Minibinder replacements against a bacterial polymerase nucleotidyl transferase domain-containing protein

Target sequence, possibly a single domain of the protein: MIAKNWSSTGPLAPPDKEKLQSVARRNDVSLLGLFGSTARGDATRKSDVDVMARFSKRKSLLDLVRIEREMSDALGRKVDLLTEASISPHLRDRILDEMIVLFGTPPRTTYPC

Starting binder sequence: QFYRFVFKTPVKLKKDVVYRELGDGKITATATLKKDGTVTVEIDINDDDGEYTEEEVLEIAKILAPFMKRKVLKLAKQ

Co-folded model of the target and the binder:
Amino acid sequence: MIAKNWSSTGPLAPPDKEKLQSVARRNDVSLLGLFGSTARGDATRKSDVDVMARFSKRKSLLDLVRIEREMSDALGRKVDLLTEASISPHLRDRILDEMIVLFGTPPRTTYPC
Amino acid sequence: QFYRFVFKTPVKLKKDVVYRELGDGKITATATLKKDGTVTVEIDINDDDGEYTEEEVLEIAKILAPFMKRKVLKLAKQ
């Protein structure tokens, strides 16, 4: 029996997904998702893991650096954290459309319809 | 306190990209990636309350500059 390949249905192995979720929950994250090459399935072992987060409490710039480092340490891979609040609405919508949600509820008004 | 860091990158773009992070307002930062690949990171640390020493303010800026550079480069790829 060969281990399941997560890159086609979920870009992180279940233990790594749980580690990332744990860091996020400890840091007031209300929506956590993967985007970029990891979400599209064309990442390599050296690729950064692109993460988008929405926070339920305000975070300082230093908090963001710390949280990104915690996520990276937990995965043993470099995490690139973007906040929903720091990007334009149009870019945010594009990211939300491709995003693989790890927890939280994206806006119910996901367009295309 | 205000800091400006400049990084050269081989990236070439059709238009400039800006990434701005306001955080909680005490520390704000803006990274600008120019079409020629120059990244300028501007960091404003508003420490009127005296929360940080001068050494701490500089160390904060040194931590934030490469963080902001990475963000604007990531944003340019989207």
């Amino acid at each position: 029996m060969i281990a399941k390949n997560w890159s086609s249905t979920g870009p992180l192995a279940p233990p790594d997904k749980e580690k990332l979720q744990s860091v996020a929950r400890r840091n007031d994250v209300s929506l956590l998702g993967l985007f970029g090459s990891t979400a599209r399935g064309d990442a390599t072992r050296k690729s950064d893991v692109d993460v988008m987060a929405r926070f339920s409490k305000r975070k300082s710039l230093l908090d963001l650096v710390r949280i990104e480092r915690e996520m990276s340490d937990a995965l043993g891979r470099k995490v690139d954290l973007l906040t929903e609040a720091s990007i334009s609405p149009h870019l945010r919508d594009r990211i939300l459309d491709e995003m693989i949600v790890l927890f939280g509820t994206p806006p119910r008004t996901t367009y295309p319809c | 306190q205000f800091y400006r860091f400049v990084f050269k990158t081989p990236v070439k773009l059709k238009k400039d990209v800006v990434y701005r992070e306001l955080g909680d307002g005490k520390i704000t930062a803006t990274a600008t990636l120019k079409k020629d690949g120059t990244v300028t990171v501007e960091i404003d640390i508003n420490d009127d309350d005296g929360e940080y020493t001068e050494e701490e303010v500089l160390e904060i800026a040194k931590i934030l500059a490469p963080f902001m550079k990475r963000k604007v480069l990531k944003l340019a790829k989207q």

All structures and effects on binding described here are computed predictions, not laboratory measurements.

1. The first mutant has methionine in place of Leu64, a residue of the binder's helix that rests against target Leu61. It scores far below the starting design. Met64 keeps that contact and also reaches target Leu62 and Val65, so touching more of this hydrophobic patch is not enough. The longer, more flexible side chain may fit it less well than leucine.

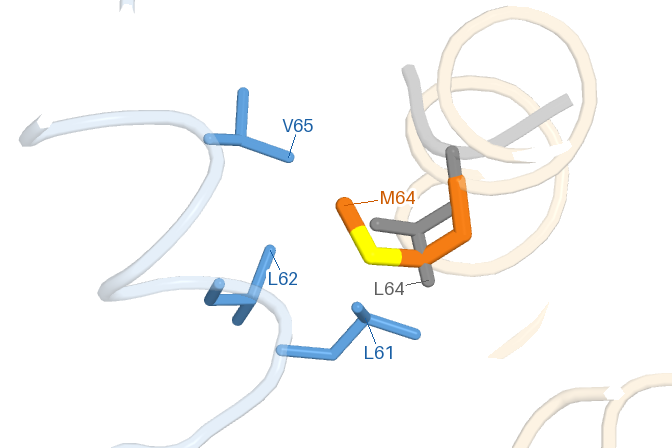
Methionine (orange) in place of binder Leu64 (gray), with target Leu61, Leu62 and Val65 (blue). In every panel, a dashed line is a polar contact in that particular model; only those that persist from model to model count as bonds in the text.

2. Phenylalanine goes in place of the same binder Leu64, next to target Leu61. Predicted binding is greatly reduced from that of the starting design. The ring lies against target Leu61, Leu62 and Val65, while the hydrogen bonds to target Ser86 rearrange and binder Gln78 leaves target Leu91. Extra bulk here may shift how the whole binder sits.

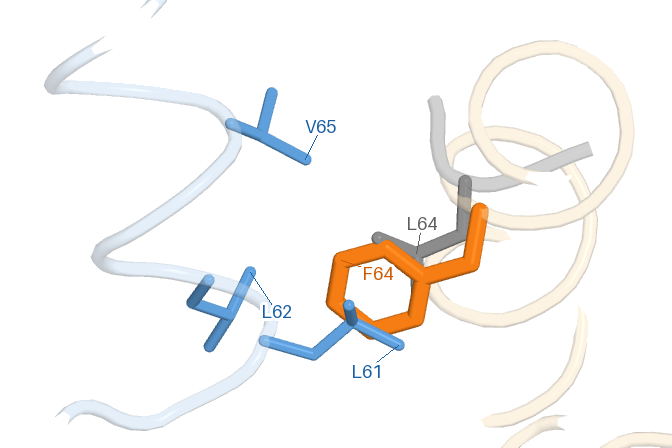
Phenylalanine in place of binder Leu64, with target Leu61, Leu62 and Val65.

3. This mutant has arginine in place of Lys15, a binder loop residue with no lasting contact with the target. It scores above the starting design and becomes the best design so far, so Arg15 is carried forward. The arginine makes no steady contact either. Elsewhere, binder Tyr19 moves its hydrogen bond from target Ser86 to the backbone of target Thr83, and Ser86 now bonds with the binder's Glu21 and Arg20 backbone. Any benefit seems indirect, and the contacts do not show how it arises.

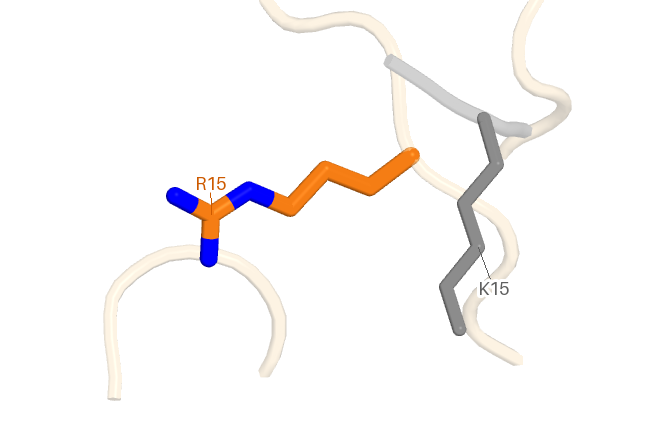
Arginine in place of binder Lys15, with no target residue near enough to draw.

4. Arginine is tried in place of binder Leu64, the helix residue that touches target Leu61. The mutant scores far below the best design so far. Its position on the target cannot be predicted reliably, so there are no new contacts to interpret. A long, charged side chain probably suits this nonpolar patch poorly, and leucine outperforms all three longer residues tried here.

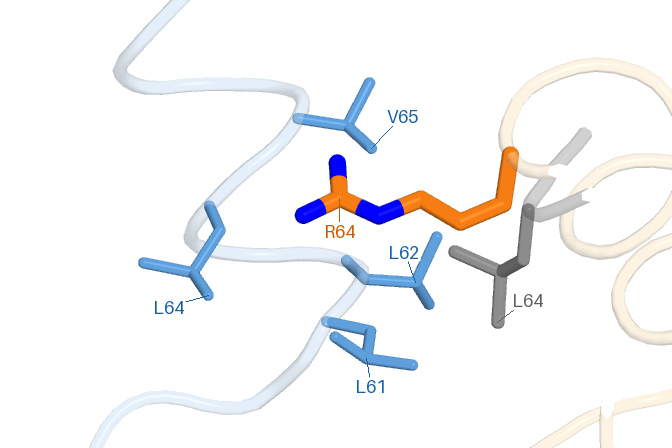
Arginine in place of binder Leu64, with target Leu61, Leu62, Leu64 and Val65.

5. Tryptophan goes in place of Glu21, which sits in the binder's second strand, touches target Leu61 and Leu64, and hydrogen-bonds to target Thr83 and Ser86. The replacement is expected to hurt. Trp21 covers target Ser60, Leu61 and Leu64 but makes none of the glutamate's hydrogen bonds. Binder Tyr19 and Arg20 also lose their bonds to target Thr83 and Ser86, which suggests that the large ring unsettles the strand.

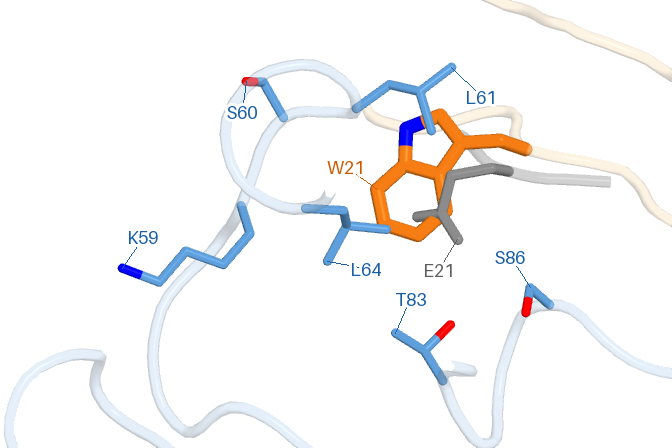
Tryptophan in place of binder Glu21, with target Ser60, Leu61, Leu64, Thr83 and Ser86.

6. Arginine in place of binder Glu21 reverses the charge next to target Leu61, Leu64, Thr83 and Ser86. Predicted binding is reduced. Arg21 holds on to the leucines and the hydrogen bond to Thr83, but not the bond to Ser86. As with tryptophan, binder Tyr19 and Arg20 lose their hydrogen bonds and binder Asp24 leaves target Ser60, so size may matter more than charge.

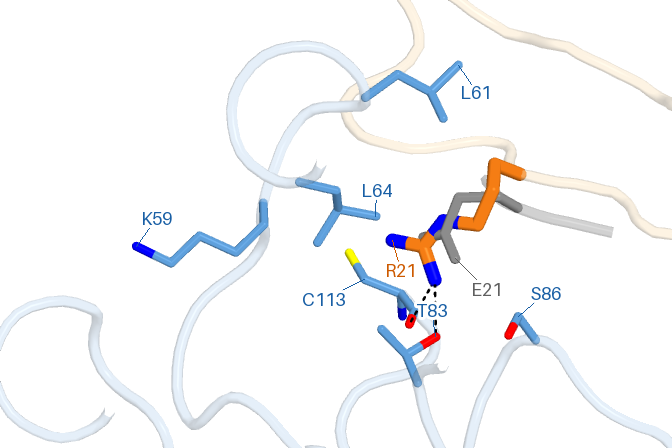
Arginine in place of binder Glu21, with target Lys59, Leu61, Leu64, Thr83 and Ser86.

7. The binder's last residue changes, with tryptophan in place of Gln78, which touches target Phe35 and makes a backbone hydrogen bond to target Arg94. The mutant scores below the best design so far. Trp78 keeps these contacts and adds target Gly36, Leu91 and Ile95. However, binder Leu75 leaves target Leu82, binder Arg20 loses its bond to target Ser86, and binder Tyr19 switches from target Thr83 back to Ser86. These changes may outweigh the local gain.

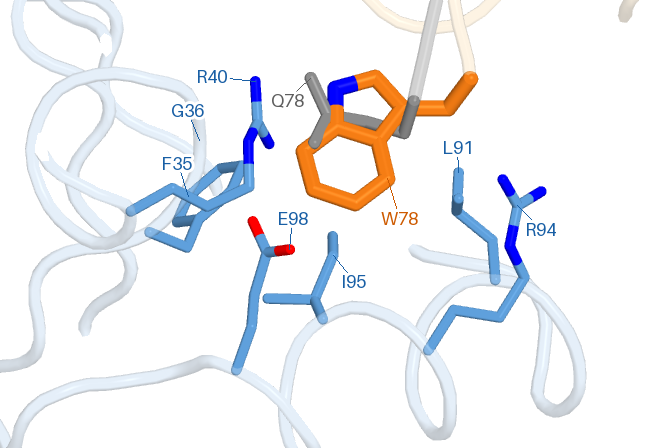
Tryptophan in place of binder Gln78, with target Phe35, Gly36, Leu91, Arg94 and Ile95.

8. Aspartate goes in place of Gly23, in a binder loop that only grazes the target from Arg58 to Leu61. This is expected to hurt greatly. Asp23 presses against target Ser60 and Leu61 without forming a salt bridge to Arg58 or Lys59, and binder Tyr19 and Arg20 lose their hydrogen bonds to the target. The loop may need glycine's small size or its backbone freedom.

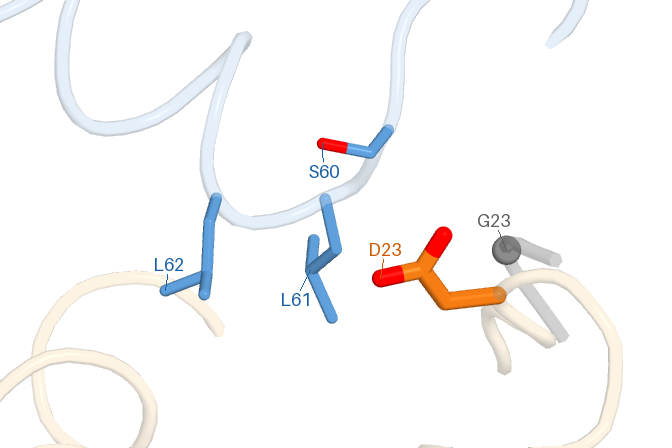
Aspartate in place of binder Gly23, with the old binder overlaid on the new pose and target Ser60, Leu61 and Leu62 drawn.

9. This mutant has valine in place of binder Glu21, the strand residue that touches target Leu61 and Leu64 and bonds to target Thr83 and Ser86. Predicted binding is improved, and Val21 joins Arg15 in the best design so far. Valine touches only target Leu61, but binder Tyr19 now reaches target Ile87, and binder Arg20 gains a backbone-to-backbone hydrogen bond with target Ser86. A compact, beta-branched residue favors strand geometry and probably lets this strand settle closer than glutamate, arginine or tryptophan does.

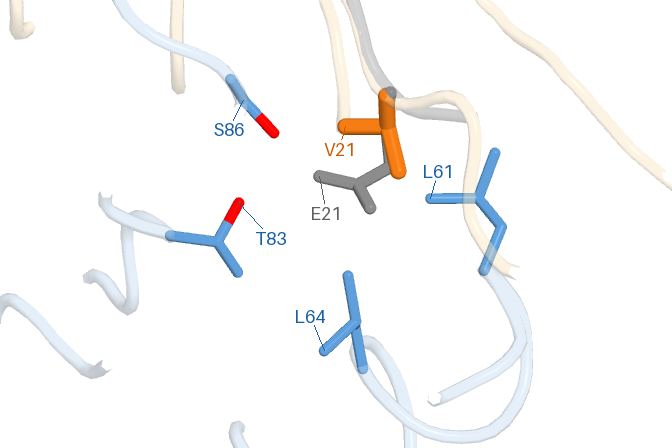
Valine in place of binder Glu21, with target Leu61, Leu64, Thr83 and Ser86.

10. Tyrosine goes in place of Lys74, a binder helix residue that forms salt bridges with target Asp48, Asp50 and Asp80. The mutant scores far below the best design so far. Tyr74 hydrogen-bonds to target Asp50 and lies against Asp50, Asp80 and Leu82, but the salt bridges are gone, and binder Tyr19 loses much of its hold. A neutral ring is probably a poor substitute for a positive charge at this acidic cluster.

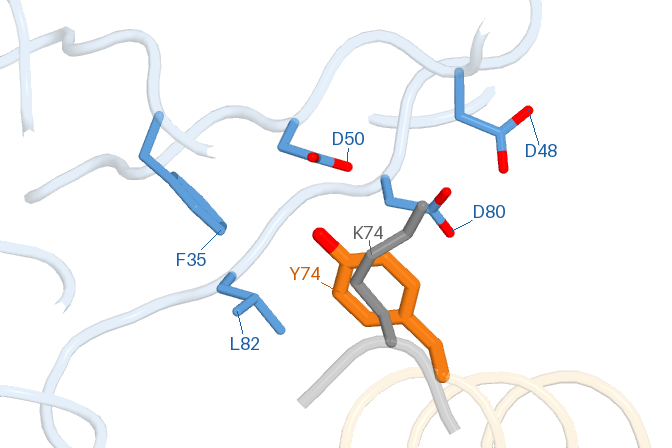
Tyrosine in place of binder Lys74, with target Phe35, Asp48, Asp50, Asp80 and Leu82.

11. Phenylalanine in place of Tyr52 removes a hydroxyl from a binder loop residue that just brushes target Leu62. Predicted binding is essentially unchanged, and Tyr52 stays. Phe52 has no steady contact with the target, and binder Leu75 loses touch with target Leu91. The hydroxyl appears to contribute little at this edge of the interface.

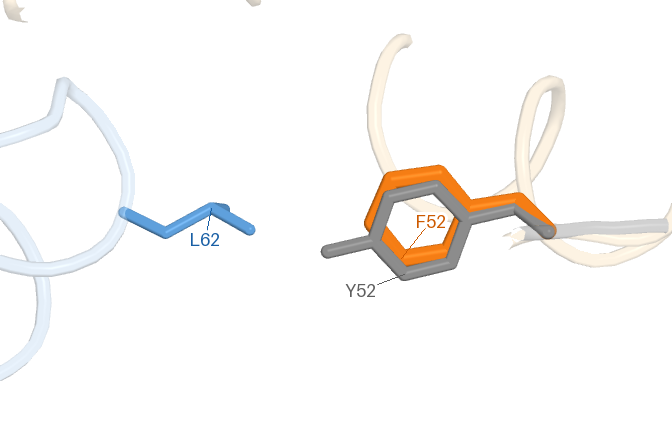
Phenylalanine in place of binder Tyr52, with target Leu62.

12. Isoleucine is tried in place of Thr28, in the binder's third strand and in only faint contact with target Leu61. Predicted binding is sharply reduced. Ile28 makes no lasting contact with the target, while binder Met68 comes to touch target Leu61. The contacts do not explain so large a drop, whose cause may lie within the binder's own fold.

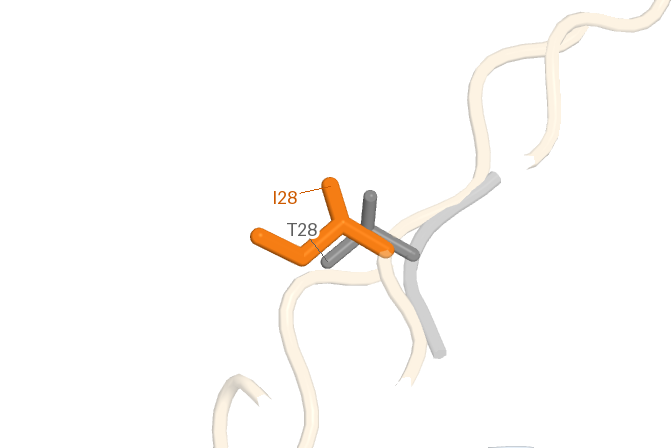
Isoleucine in place of binder Thr28, with no target residue near enough to draw.

13. This mutant has leucine in place of Ile60, a binder helix residue that leans on target Leu62. It scores about level with the best design so far, which keeps Ile60. Leu60 only skims target Leu62, while binder Val21 gains contact with target Leu64. The position seems to tolerate a change of shape between hydrophobic residues of equal size.

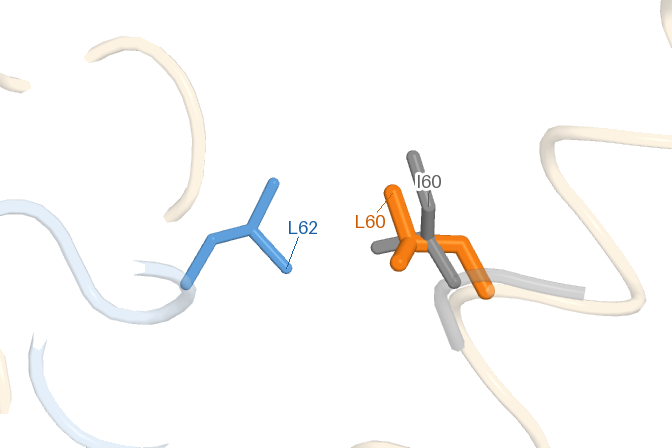
Leucine in place of binder Ile60, with target Leu62.

14. Valine goes in place of Phe67, whose ring extends from the binder's helix onto target Leu61, Leu64, Val65 and Glu68. The replacement is expected to hurt badly. Val67 retains only a glancing contact with target Val65. Binder Leu64 and Met68 pick up contacts with target Leu62 and Leu61 respectively, but these apparently cannot make up for the gap in the hydrophobic patch.

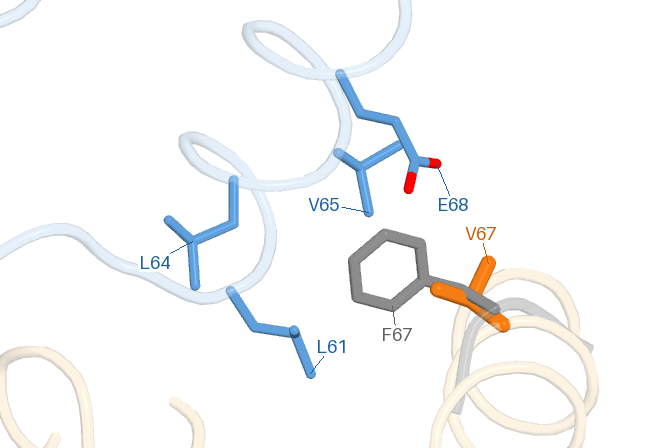
Valine in place of binder Phe67, with target Leu61, Leu64, Val65 and Glu68.

15. Threonine is tried in place of Tyr19, which reaches from the binder's second strand to target Leu82, Ser86 and Ile87 and hydrogen-bonds to the backbone of target Thr83. The mutant scores far below the best design so far. Thr19 has no stable contact with the target, and binder Arg20 loses its backbone bonds to target Ser86. Threonine is probably too short to anchor the strand.

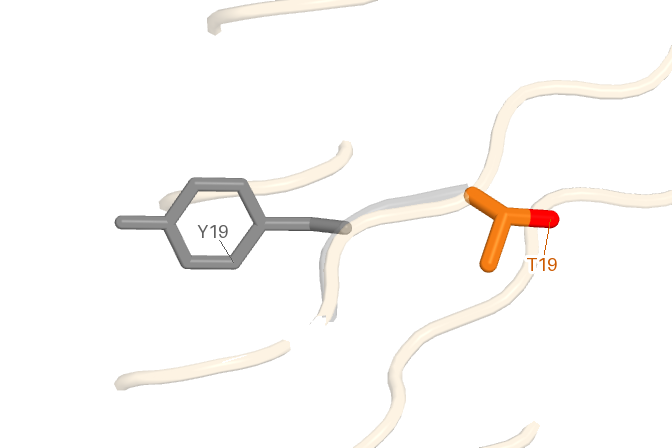
Threonine in place of binder Tyr19, with the old binder overlaid on the new pose and no target residue near enough to draw.

16. Tyrosine in place of binder Phe67 adds a hydroxyl to the ring that meets target Leu61, Leu64, Val65 and Glu68. Predicted binding is about unchanged, and Phe67 stays. Tyr67 still covers target Leu61 and Val65, though no longer Leu64 or Glu68. Together with the valine mutant at this position, this suggests that what matters is a ring large enough to span Leu61 and Val65.

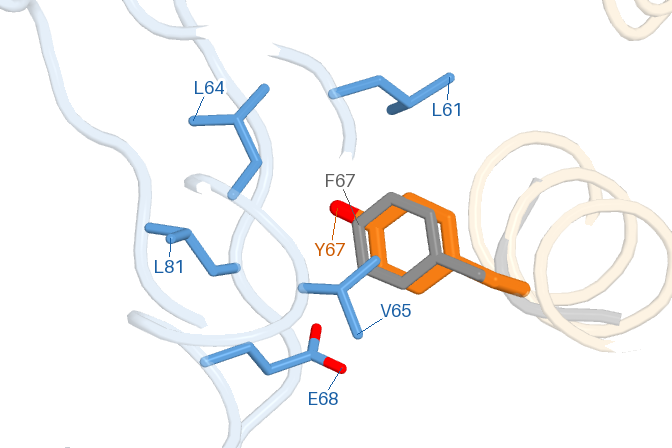
Tyrosine in place of binder Phe67, with target Leu61, Leu64, Val65, Glu68 and Leu81.

17. This mutant has tryptophan in place of binder Tyr19, which lies against target Leu82, Ser86 and Ile87 and bonds to the target's Thr83 backbone. Predicted binding is greatly reduced. Trp19 touches only target Ser86 and hydrogen-bonds to its backbone, while binder Arg20 loses its own bonds to that serine. Since a smaller residue and a larger aromatic both fare poorly, the site probably depends on tyrosine's particular size and hydroxyl position.

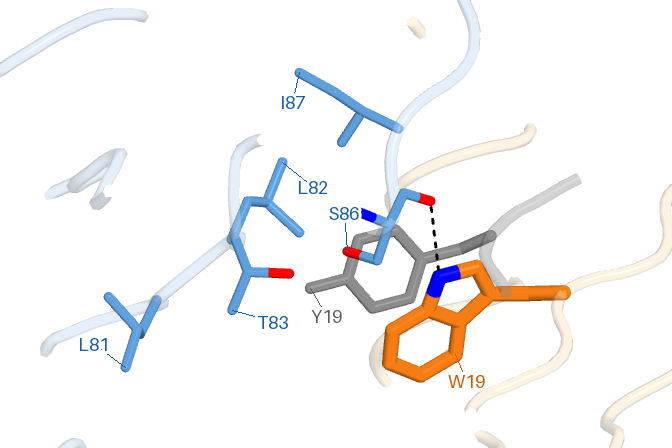
Tryptophan in place of binder Tyr19, with target Leu81, Leu82, Thr83, Ser86 and Ile87.

18. Alanine goes in place of binder Gly23, the loop residue that now lightly brushes target Arg58 and Lys59. This is expected to hurt greatly. Ala23 makes only marginal contact with target Lys59 and Leu61, and binder Arg20 loses its backbone-to-backbone bond with target Ser86. Like aspartate, even a methyl group seems to disturb the neighboring strand, perhaps through crowding or a change in loop shape.

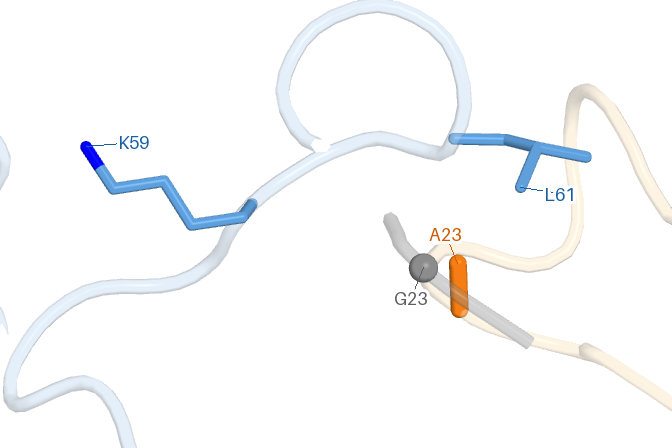
Alanine in place of binder Gly23, with target Lys59 and Leu61.

The best design overall is mutant 9, with arginine in place of Lys15 and valine in place of Glu21. It scores far above the starting design, and its interface is predicted with confidence.

Final binder sequence: QFYRFVFKTPVKLKRDVVYRVLGDGKITATATLKKDGTVTVEIDINDDDGEYTEEEVLEIAKILAPFMKRKVLKLAKQ

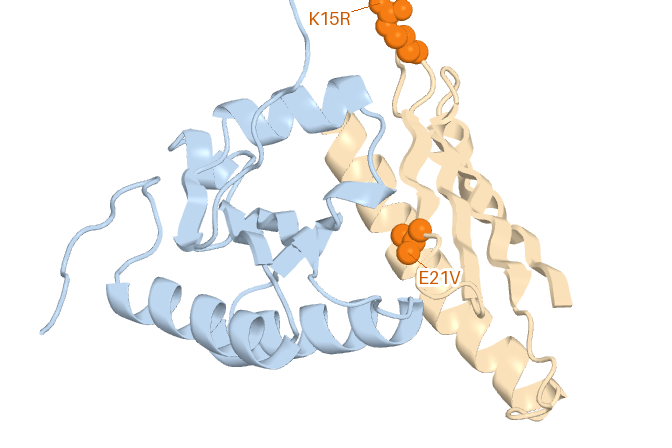
The whole final complex, with the target in pale blue, the binder in pale orange, and binder Arg15 and Val21 as orange spheres.

Against this target, the predictions favor a binder that covers the hydrophobic patch of target Leu61, Leu62, Leu64 and Val65. That calls for phenylalanine or tyrosine at binder position 67, leucine at 64 and isoleucine or leucine at 60, with Ile27 alongside. They also favor positive charge facing target Asp48, Asp50, Glu68 and Asp80. Binder Arg70, Lys71 and Lys74 supply it, although only Lys74 is tested by a replacement.

The binder's second strand does best lying close to target Ser86, with tyrosine at 19, backbone hydrogen bonds from Arg20, a compact valine at 21 and glycine at 23 in the following loop. Arginine at binder position 15 and threonine at 28 are also preferred, for reasons the contacts leave open.

The predictions argue against longer side chains at binder positions 21 and 64, tryptophan at 19 or 78, a small residue at 19 or 67, a side chain at 23, and loss of the charge at 74. Extra contacts at one residue are a poor guide to predicted binding, especially when the strand loses its hydrogen bonds to the target in exchange.